# Reading a minibinder's interface with an HPt domain protein

The starting design is a 78-residue minibinder that lays two helices against an HPt domain-containing protein from unclassified Chloroflexota.

Target sequence, possibly one domain of the protein: MRPEDDPPWDADELRAIWEEHRPTTFARVAALERAVVLLAEGRLGDGDARSARREAHSLSGAVSFFGYDEASRIAAELETIFSDATRADPDRLHDMVVKLRSELERLPYTS

Starting binder: SERLRREAERLRRLIEIIGRAKRRLALIVERAARSPDDDDEARERKERIFKRAGLFSDFLDEHLAAVEAKLRAAEAAL

Modelled complex:
Amino acid sequence: MRPEDDPPWDADELRAIWEEHRPTTFARVAALERAVVLLAEGRLGDGDARSARREAHSLSGAVSFFGYDEASRIAAELETIFSDATRADPDRLHDMVVKLRSELERLPYTS
Amino acid sequence: SERLRREAERLRRLIEIIGRAKRRLALIVERAARSPDDDDEARERKERIFKRAGLFSDFLDEHLAAVEAKLRAAEAAL
Repeated sequence: MRPEDDPPWDADELRAIWEEHRPTTFARVAALERAVVLLAEGRLGDGDARSARREAHSLSGAVSFFGYDEASRIAAELETIFSDATRADPDRLHDMVVKLRSELERLPYTS
Repeated sequence: SERLRREAERLRRLIEIIGRAKRRLALIVERAARSPDDDDEARERKERIFKRAGLFSDFLDEHLAAVEAKLRAAEAAL
């Protein structure tokens, strides 16, 4: 990588964007946590699954640019799982959303 | 009302920041579109750039709309 050739982003500008967006980000995490609980209880309807997919898609798209590559990967996998949630292992999904939140709670701007 | 004016200025500045980010993103995409893609590695790198750019563009568009709505509300209250 040659930073002086292609530095795409101002770090202060990305920080400002991220800080304004953080409440939305964590509301989406909470929505995914609720969807996982519903799935484990056998109460995840089709509408809930579609909403969870949408939330996961939005998370995956946003957070990688702020240094949260693992969270983005987890969100992308959650999006895929909620496309056919009947095959999902609820214990694994629980661990995934726990790790998702943990990653996003780390200090931003480290990558 | 002084609080609302300060909030409106903050939101206007954020809109400018998002606009600059969108312009930078467009330049990144334009540069990638001009790059040769006549081998598999070059093509895969180009596809990754377009995929990431599309995801970030969607995020920036959504975020801009939310910030603009907040600004309209602040201005209406002044």

On binder helix 1, L14, I17 and I18 gather around target I17, while A21, R24, L25 and I28 meet target W9. On helix 2, F56 lies against target W9 and F65, F59 against target I17, H21, A62 and F66, and H63 against target E20 and H21. Salt bridges join R10 and K70 to target E20, R20 and R24 to target E13, R31 to target D6, and E62 to target R28.

The structures and binding effects described here, however plausible, are computed rather than measured. Each variant is built from and compared with the incumbent, the best design so far. Residues belong to the binder unless marked as the target's.

## 1. A21→P + A74→V

As a variant of the starting design, A21→P + A74→V is predicted to be a much weaker binder. A21 originally rests against target W9, while A74 has no lasting contact. The variant cannot be placed reliably on the target. Proline lacks the backbone NH that a helix needs and may distort helix 1, though the two mutations are not separated.

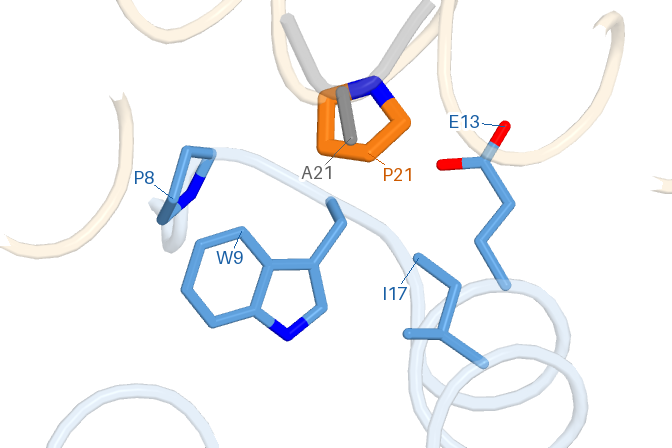
A21→P, with the old side chain in gray, the new one in orange, and target P8, W9, E13 and I17 in blue. Here and below, any dashes link polar atoms that lie close in one sampled model; a bond that most other predictions lack is treated as absent in the text.

## 2. I18→L + L25→P

In this model, I18→L + L25→P appears to leave the binder worse at binding. L18 still meets target I17, but P25 and nearby I28 both lose target W9. New contacts from F59 and L60 to target F65 apparently cannot compensate for what may be a kinked helix.

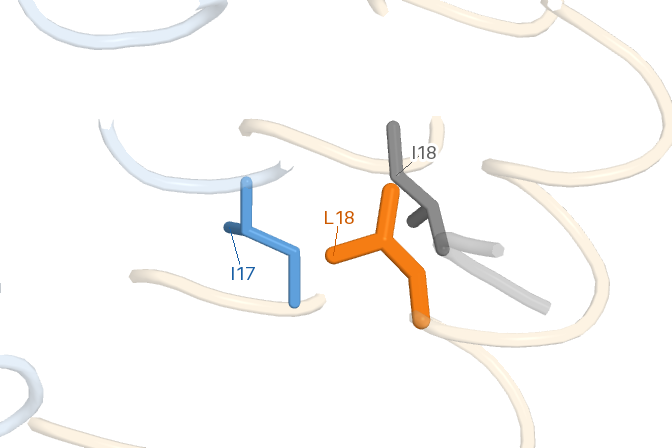
I18→L beside target I17.

## 3. F56→W

So, F56→W versus the incumbent: the variant is predicted to bind much tighter. Tryptophan keeps target W9 and F65, reaches target P8 and S64, and hydrogen-bonds to that serine's backbone and side chain. F59 and L60 also gain target F65 as R52 loses it. The larger ring and its NH, which phenylalanine lacks, probably suit this aromatic patch with a polar edge. This variant becomes the incumbent.

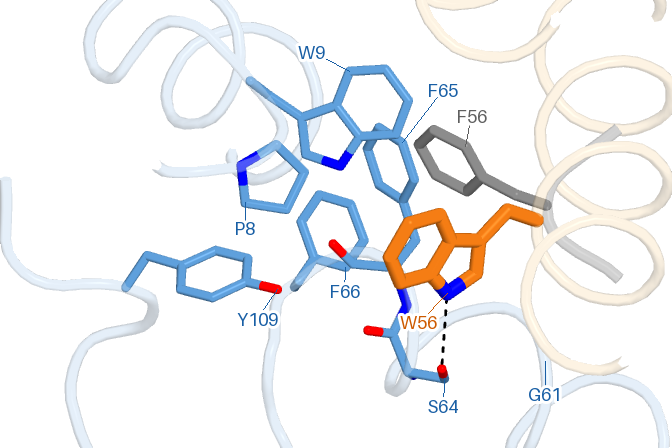
F56→W among target P8, W9, S64 and F65.

## 4. L11→D + W56→R

The L11→D + W56→R variant is a much weaker binder in the prediction. R56 retains only target F65, giving up target W9 and the hydrogen bonds to target S64. D11 puts a negative charge near target E20, which leucine merely grazed. Both lost packing and repulsion could contribute.

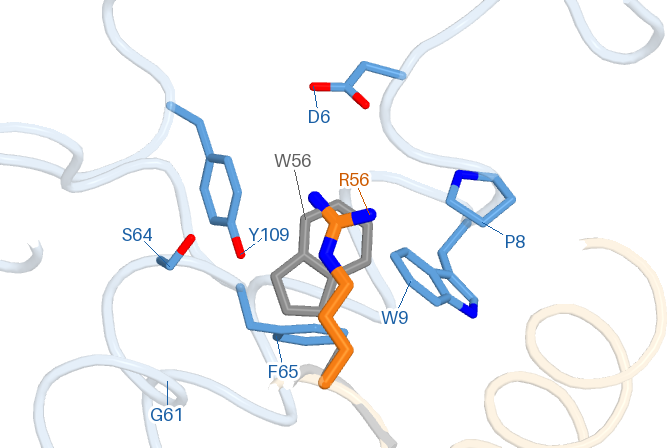
W56→R with target W9, S64 and F65.

## 5. I18→V + H63→F

As modelled, I18→V + H63→F appears to improve binding. F63 keeps histidine's contacts with target E20 and H21 and adds target I17, which V18 and L14 no longer reach. A more hydrophobic ring may cover that isoleucine better, although the gain belongs to the pair. Both mutations join W56 in the new incumbent.

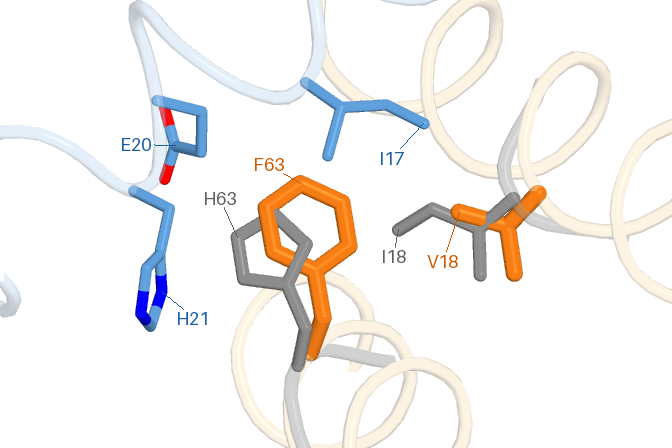
H63→F and I18→V with target I17, E20 and H21.

## 6. L25→N + W56→I

Set L25→N + W56→I against the incumbent, and the variant is expected to bind more weakly. I56 touches target P8, W9 and F65, but its side chain cannot hydrogen-bond to target S64. Position 25 trades a glancing contact with target W9 for one with target P8. Either mutation could be responsible.

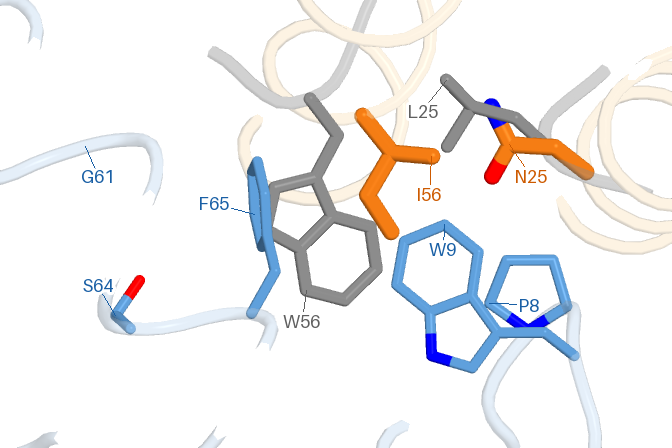
W56→I and L25→N with target P8, W9, S64 and F65.

## 7. L25→N

On its own, L25→N makes a weaker predicted binder. Both side chains only brush target W9, but elsewhere A21 loses that tryptophan, and W56 loses its packing and side-chain hydrogen bond with target S64 while gaining target L14. Leucine, which favors helices more than asparagine does, may help position these neighbors. The previous variant's decline therefore cannot simply be assigned to W56→I.

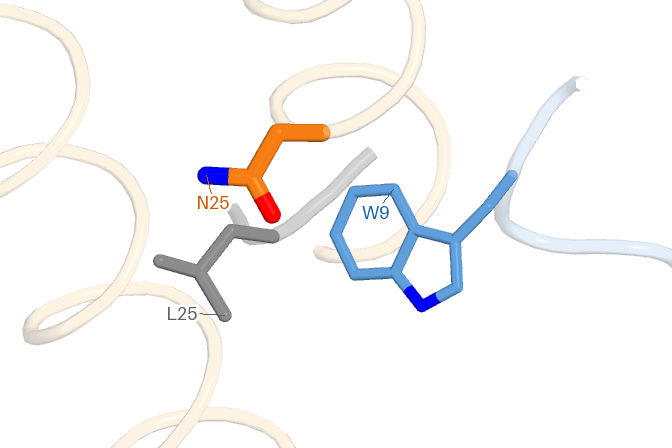
L25→N beside target W9.

## 8. L14→H + K70→R

In this model, L14→H + K70→R appears to worsen binding. H14 keeps target A16 and E20 and adds a hydrogen bond to the latter, while R70 preserves the salt bridge to the same glutamate. The contacts do not explain the decline, and an extra hydrogen bond is evidently no guarantee of improvement.

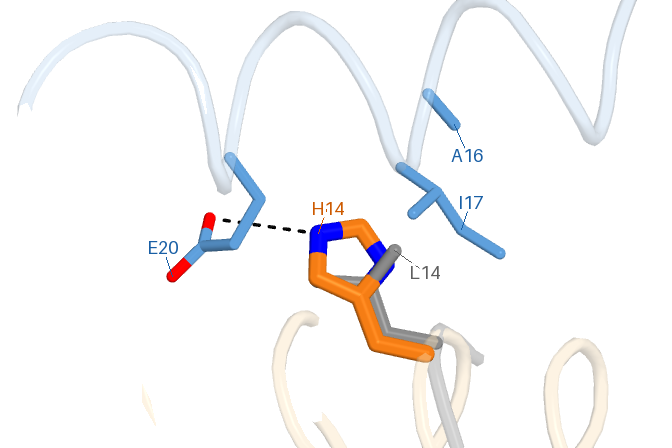
L14→H with target A16, I17 and E20.

## 9. R10→K + K70→N

So, R10→K + K70→N versus the incumbent: their predicted binding is about the same. K10 maintains a salt bridge to target E20, whereas N70 loses its bridge and hardly reaches that residue. One positive partner may be enough there. With no clear gain, the incumbent stays.

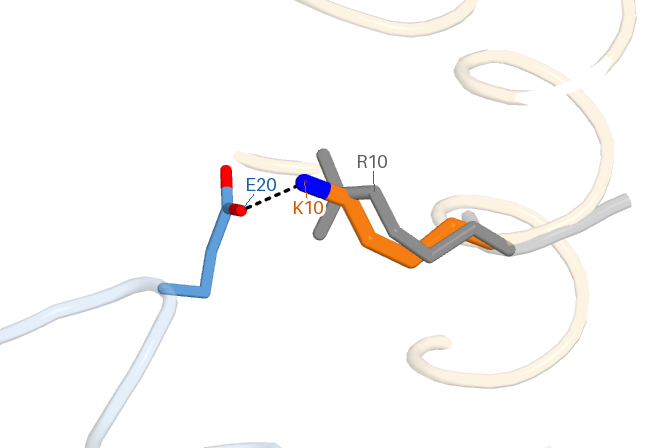
R10→K beside target E20.

## 10. R52→K

As a variant of the incumbent, R52→K is predicted to be about equally effective. Arginine skims target S64, while lysine forms a salt bridge with target D69. Surface ion pairs often earn little because water already solvates their charges well, which may apply here. The mutation is not kept.

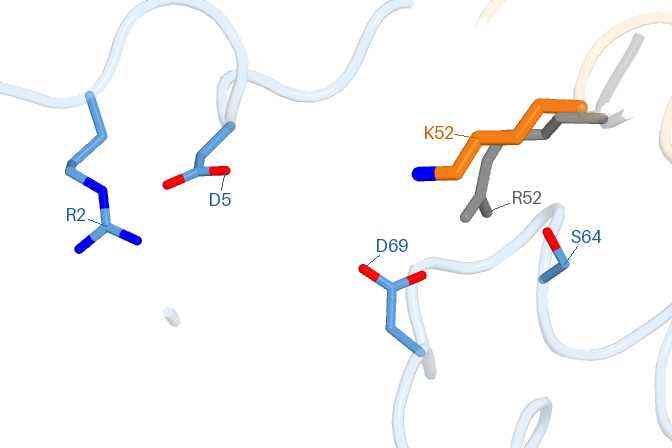
R52→K with target S64 and D69.

## 11. I17→V + F63→R

In the model, I17→V + F63→R leaves the binder much worse at binding. V17 retains target E13 and I17. R63 hydrogen-bonds to target H21 but loses the ring's contacts with target I17 and E20. Although L14, V18 and V67 pick up those residues, placing a charge where an aromatic ring sat seems the likelier cause in this pair.

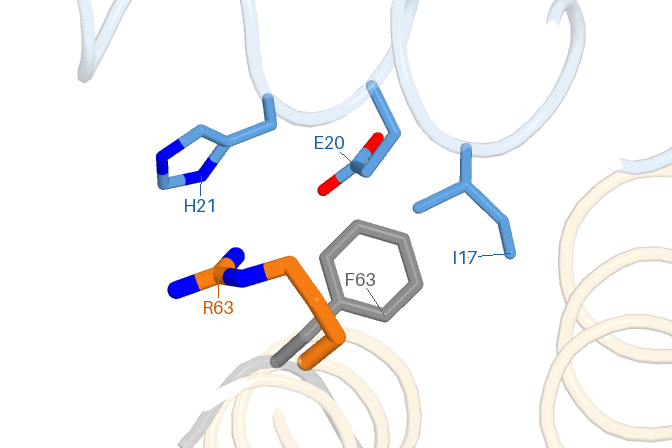
F63→R with target I17, E20 and H21.

## 12. F59→L

Compare F59→L with the incumbent, and the variant is predicted to bind far more weakly. Leucine still meets target A62, F65 and F66 but no longer reaches target I17 and H21. This single mutation suggests that hydrophobicity is not enough: position 59 seems to need the ring's reach to span both groups.

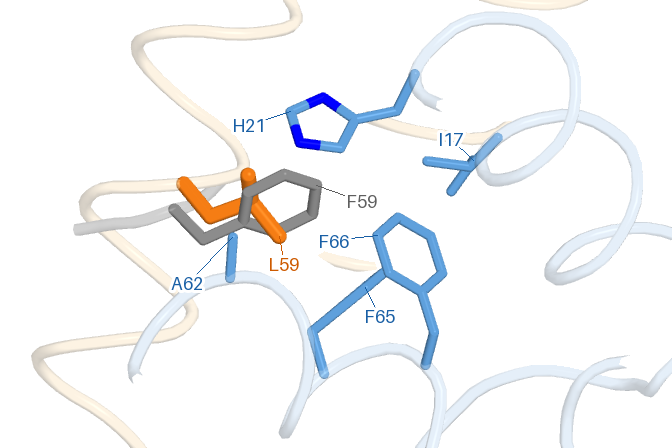
F59→L among target I17, H21, A62, F65 and F66.

## 13. G19→H

The G19→H variant is computed to be about as effective as the incumbent. Neither residue makes a lasting contact with the target, which probably explains why the added bulk matters little. G19 stays.

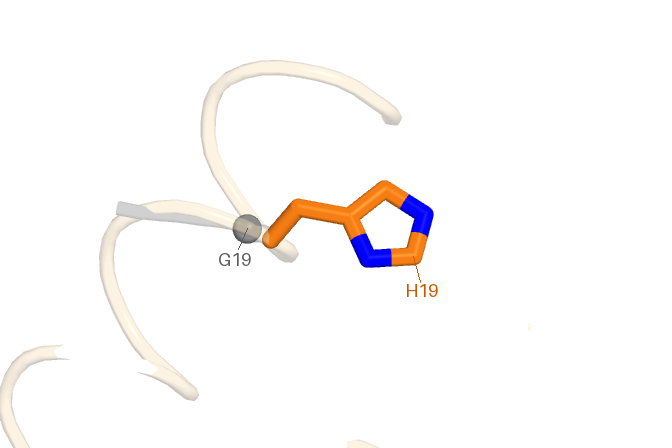
G19→H, with no target residue near enough to draw.

## 14. R24→H + R52→K

In this model, R24→H + R52→K appears to leave binding no better or worse. H24 gives up the salt bridge to target E13, keeps target W9, and gains packing and a backbone hydrogen bond at target P8, perhaps an even trade. K52 here only grazes target S64, as arginine does. Neither mutation is kept.

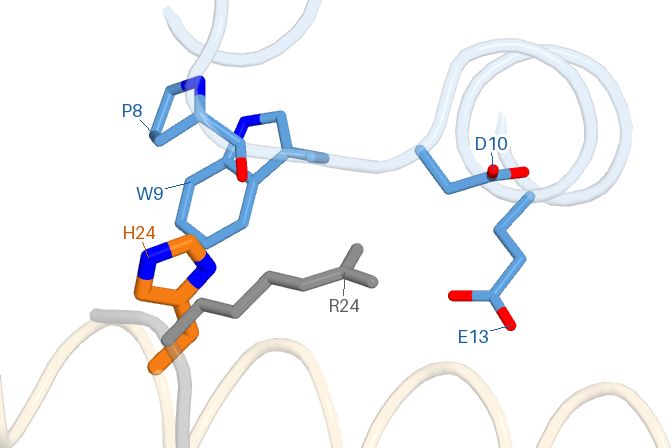
R24→H with target P8, W9 and E13.

## 15. R24→K

So, R24→K versus the incumbent: they are expected to bind about equally. Lysine stays against target W9 but loses the bridge to target E13 with nothing in exchange, suggesting that this bridge is dispensable. The incumbent is unchanged.

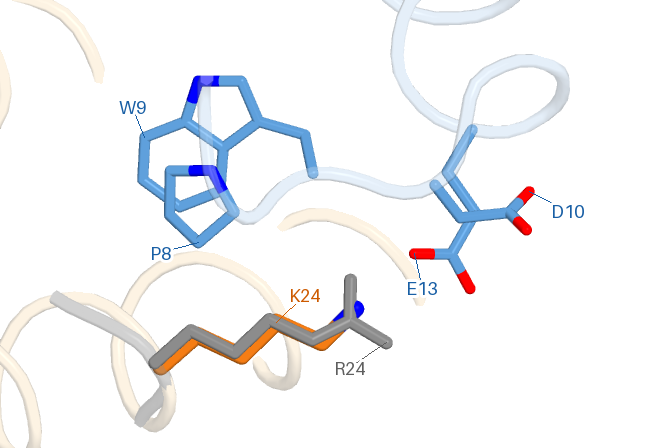
R24→K with target W9 and E13.

## 16. R24→Q + R52→S

As a variant of the incumbent, R24→Q + R52→S is a similarly effective binder in the prediction. Neutral Q24 keeps target W9 without the salt bridge, and S52 loses a faint contact with target S64. Neither position seems to require a positive charge, and the incumbent stands.

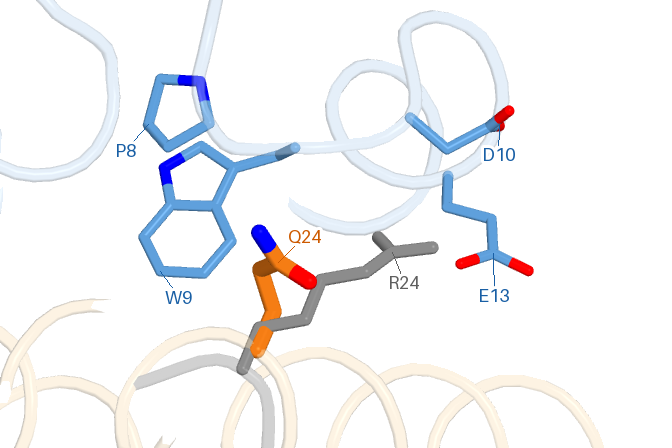
R24→Q with target W9 and E13.

## 17. K51→H

As modelled, K51→H appears neither to help nor to hurt binding. Neither side chain steadily engages the target, and the accompanying loss of contact between I28 and target P8 has no evident cost. K51 is retained.

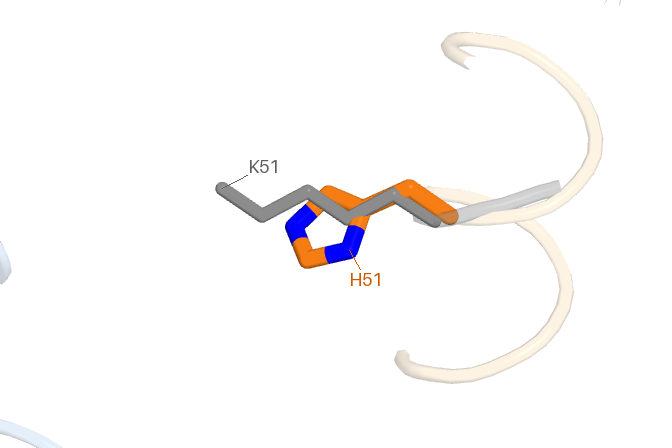
K51→H, with no target residue close enough to show.

## 18. R20→N + F59→M

Between R20→N + F59→M and the incumbent, the variant is predicted to bind more weakly. N20 replaces the salt bridge to target E13 with a hydrogen bond. M59, like leucine earlier, holds target A62, F65 and F66 but loses target I17 and H21. This again points to the ring, though R20→N may contribute.

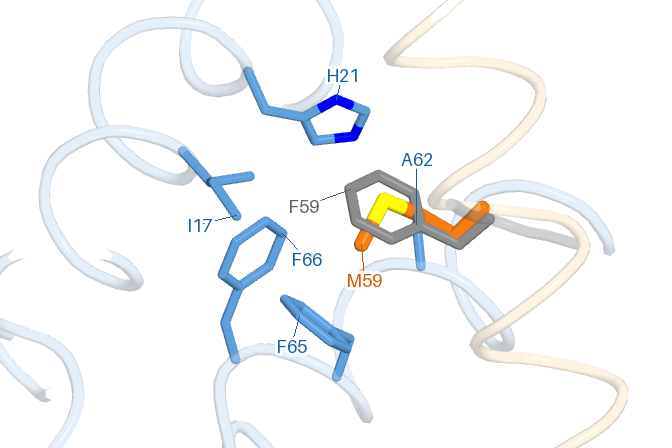
F59→M among target I17, H21, A62, F65 and F66.

## 19. W56→F + F63→L

The W56→F + F63→L variant is predicted to be a much weaker binder. F56 keeps target W9 and F65 but loses target S64, and L63 loses target H21. F59 and L60 also slip from target F65, and A21 from target W9. Shrinking both side chains seems to loosen the wider interface, despite a new salt bridge from R45 to target E4.

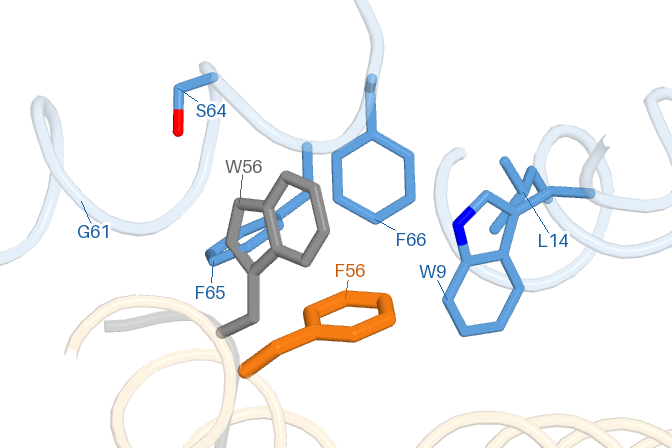
W56→F with target W9, S64 and F65.

## What this target wants

The best design overall is variant 5, carrying I18→V + F56→W + H63→F. It has a confidently modelled interface and is predicted to bind far better than the start.

Final binder: SERLRREAERLRRLIEIVGRAKRRLALIVERAARSPDDDDEARERKERIFKRAGLWSDFLDEFLAAVEAKLRAAEAAL

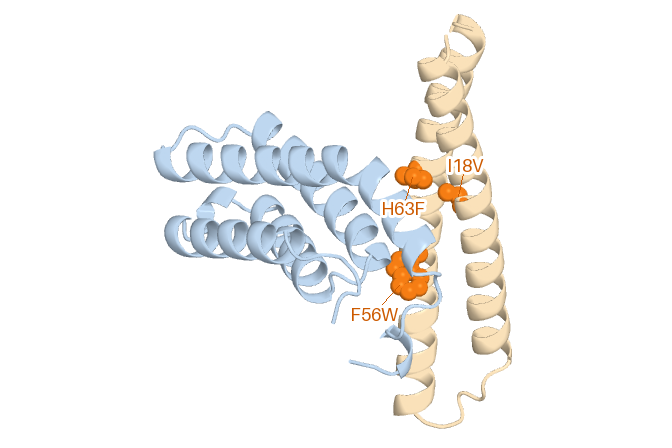
The final complex, with the target in pale blue, the binder in pale orange, and side chains that differ from the start as orange spheres.

The predictions favor an aromatic face on binder helix 2. Tryptophan at 56 covers target W9 and F65 while hydrogen-bonding to target S64, and phenylalanine at 59 spans from target I17 and H21 to target A62, F65 and F66. Single mutations support both choices. Phenylalanine at 63, over target I17, E20 and H21, also looks favorable, though it is only tested alongside other mutations.

On helix 1, the predictions favor leucine at 25 and, less certainly, leucine at 14 and alanine at 21. Salt bridges to target E13, E20 and R28 surround the core, but positions 24 and 52 accept varied polar side chains, and the changes tried at 19 and 51 matter little.

The modelled results argue against proline in the contacting stretch of helix 1, against smaller or charged replacements for the aromatic residues, and possibly against an acid at position 11 near target E20. A new polar contact seems a poor exchange for lost aromatic packing.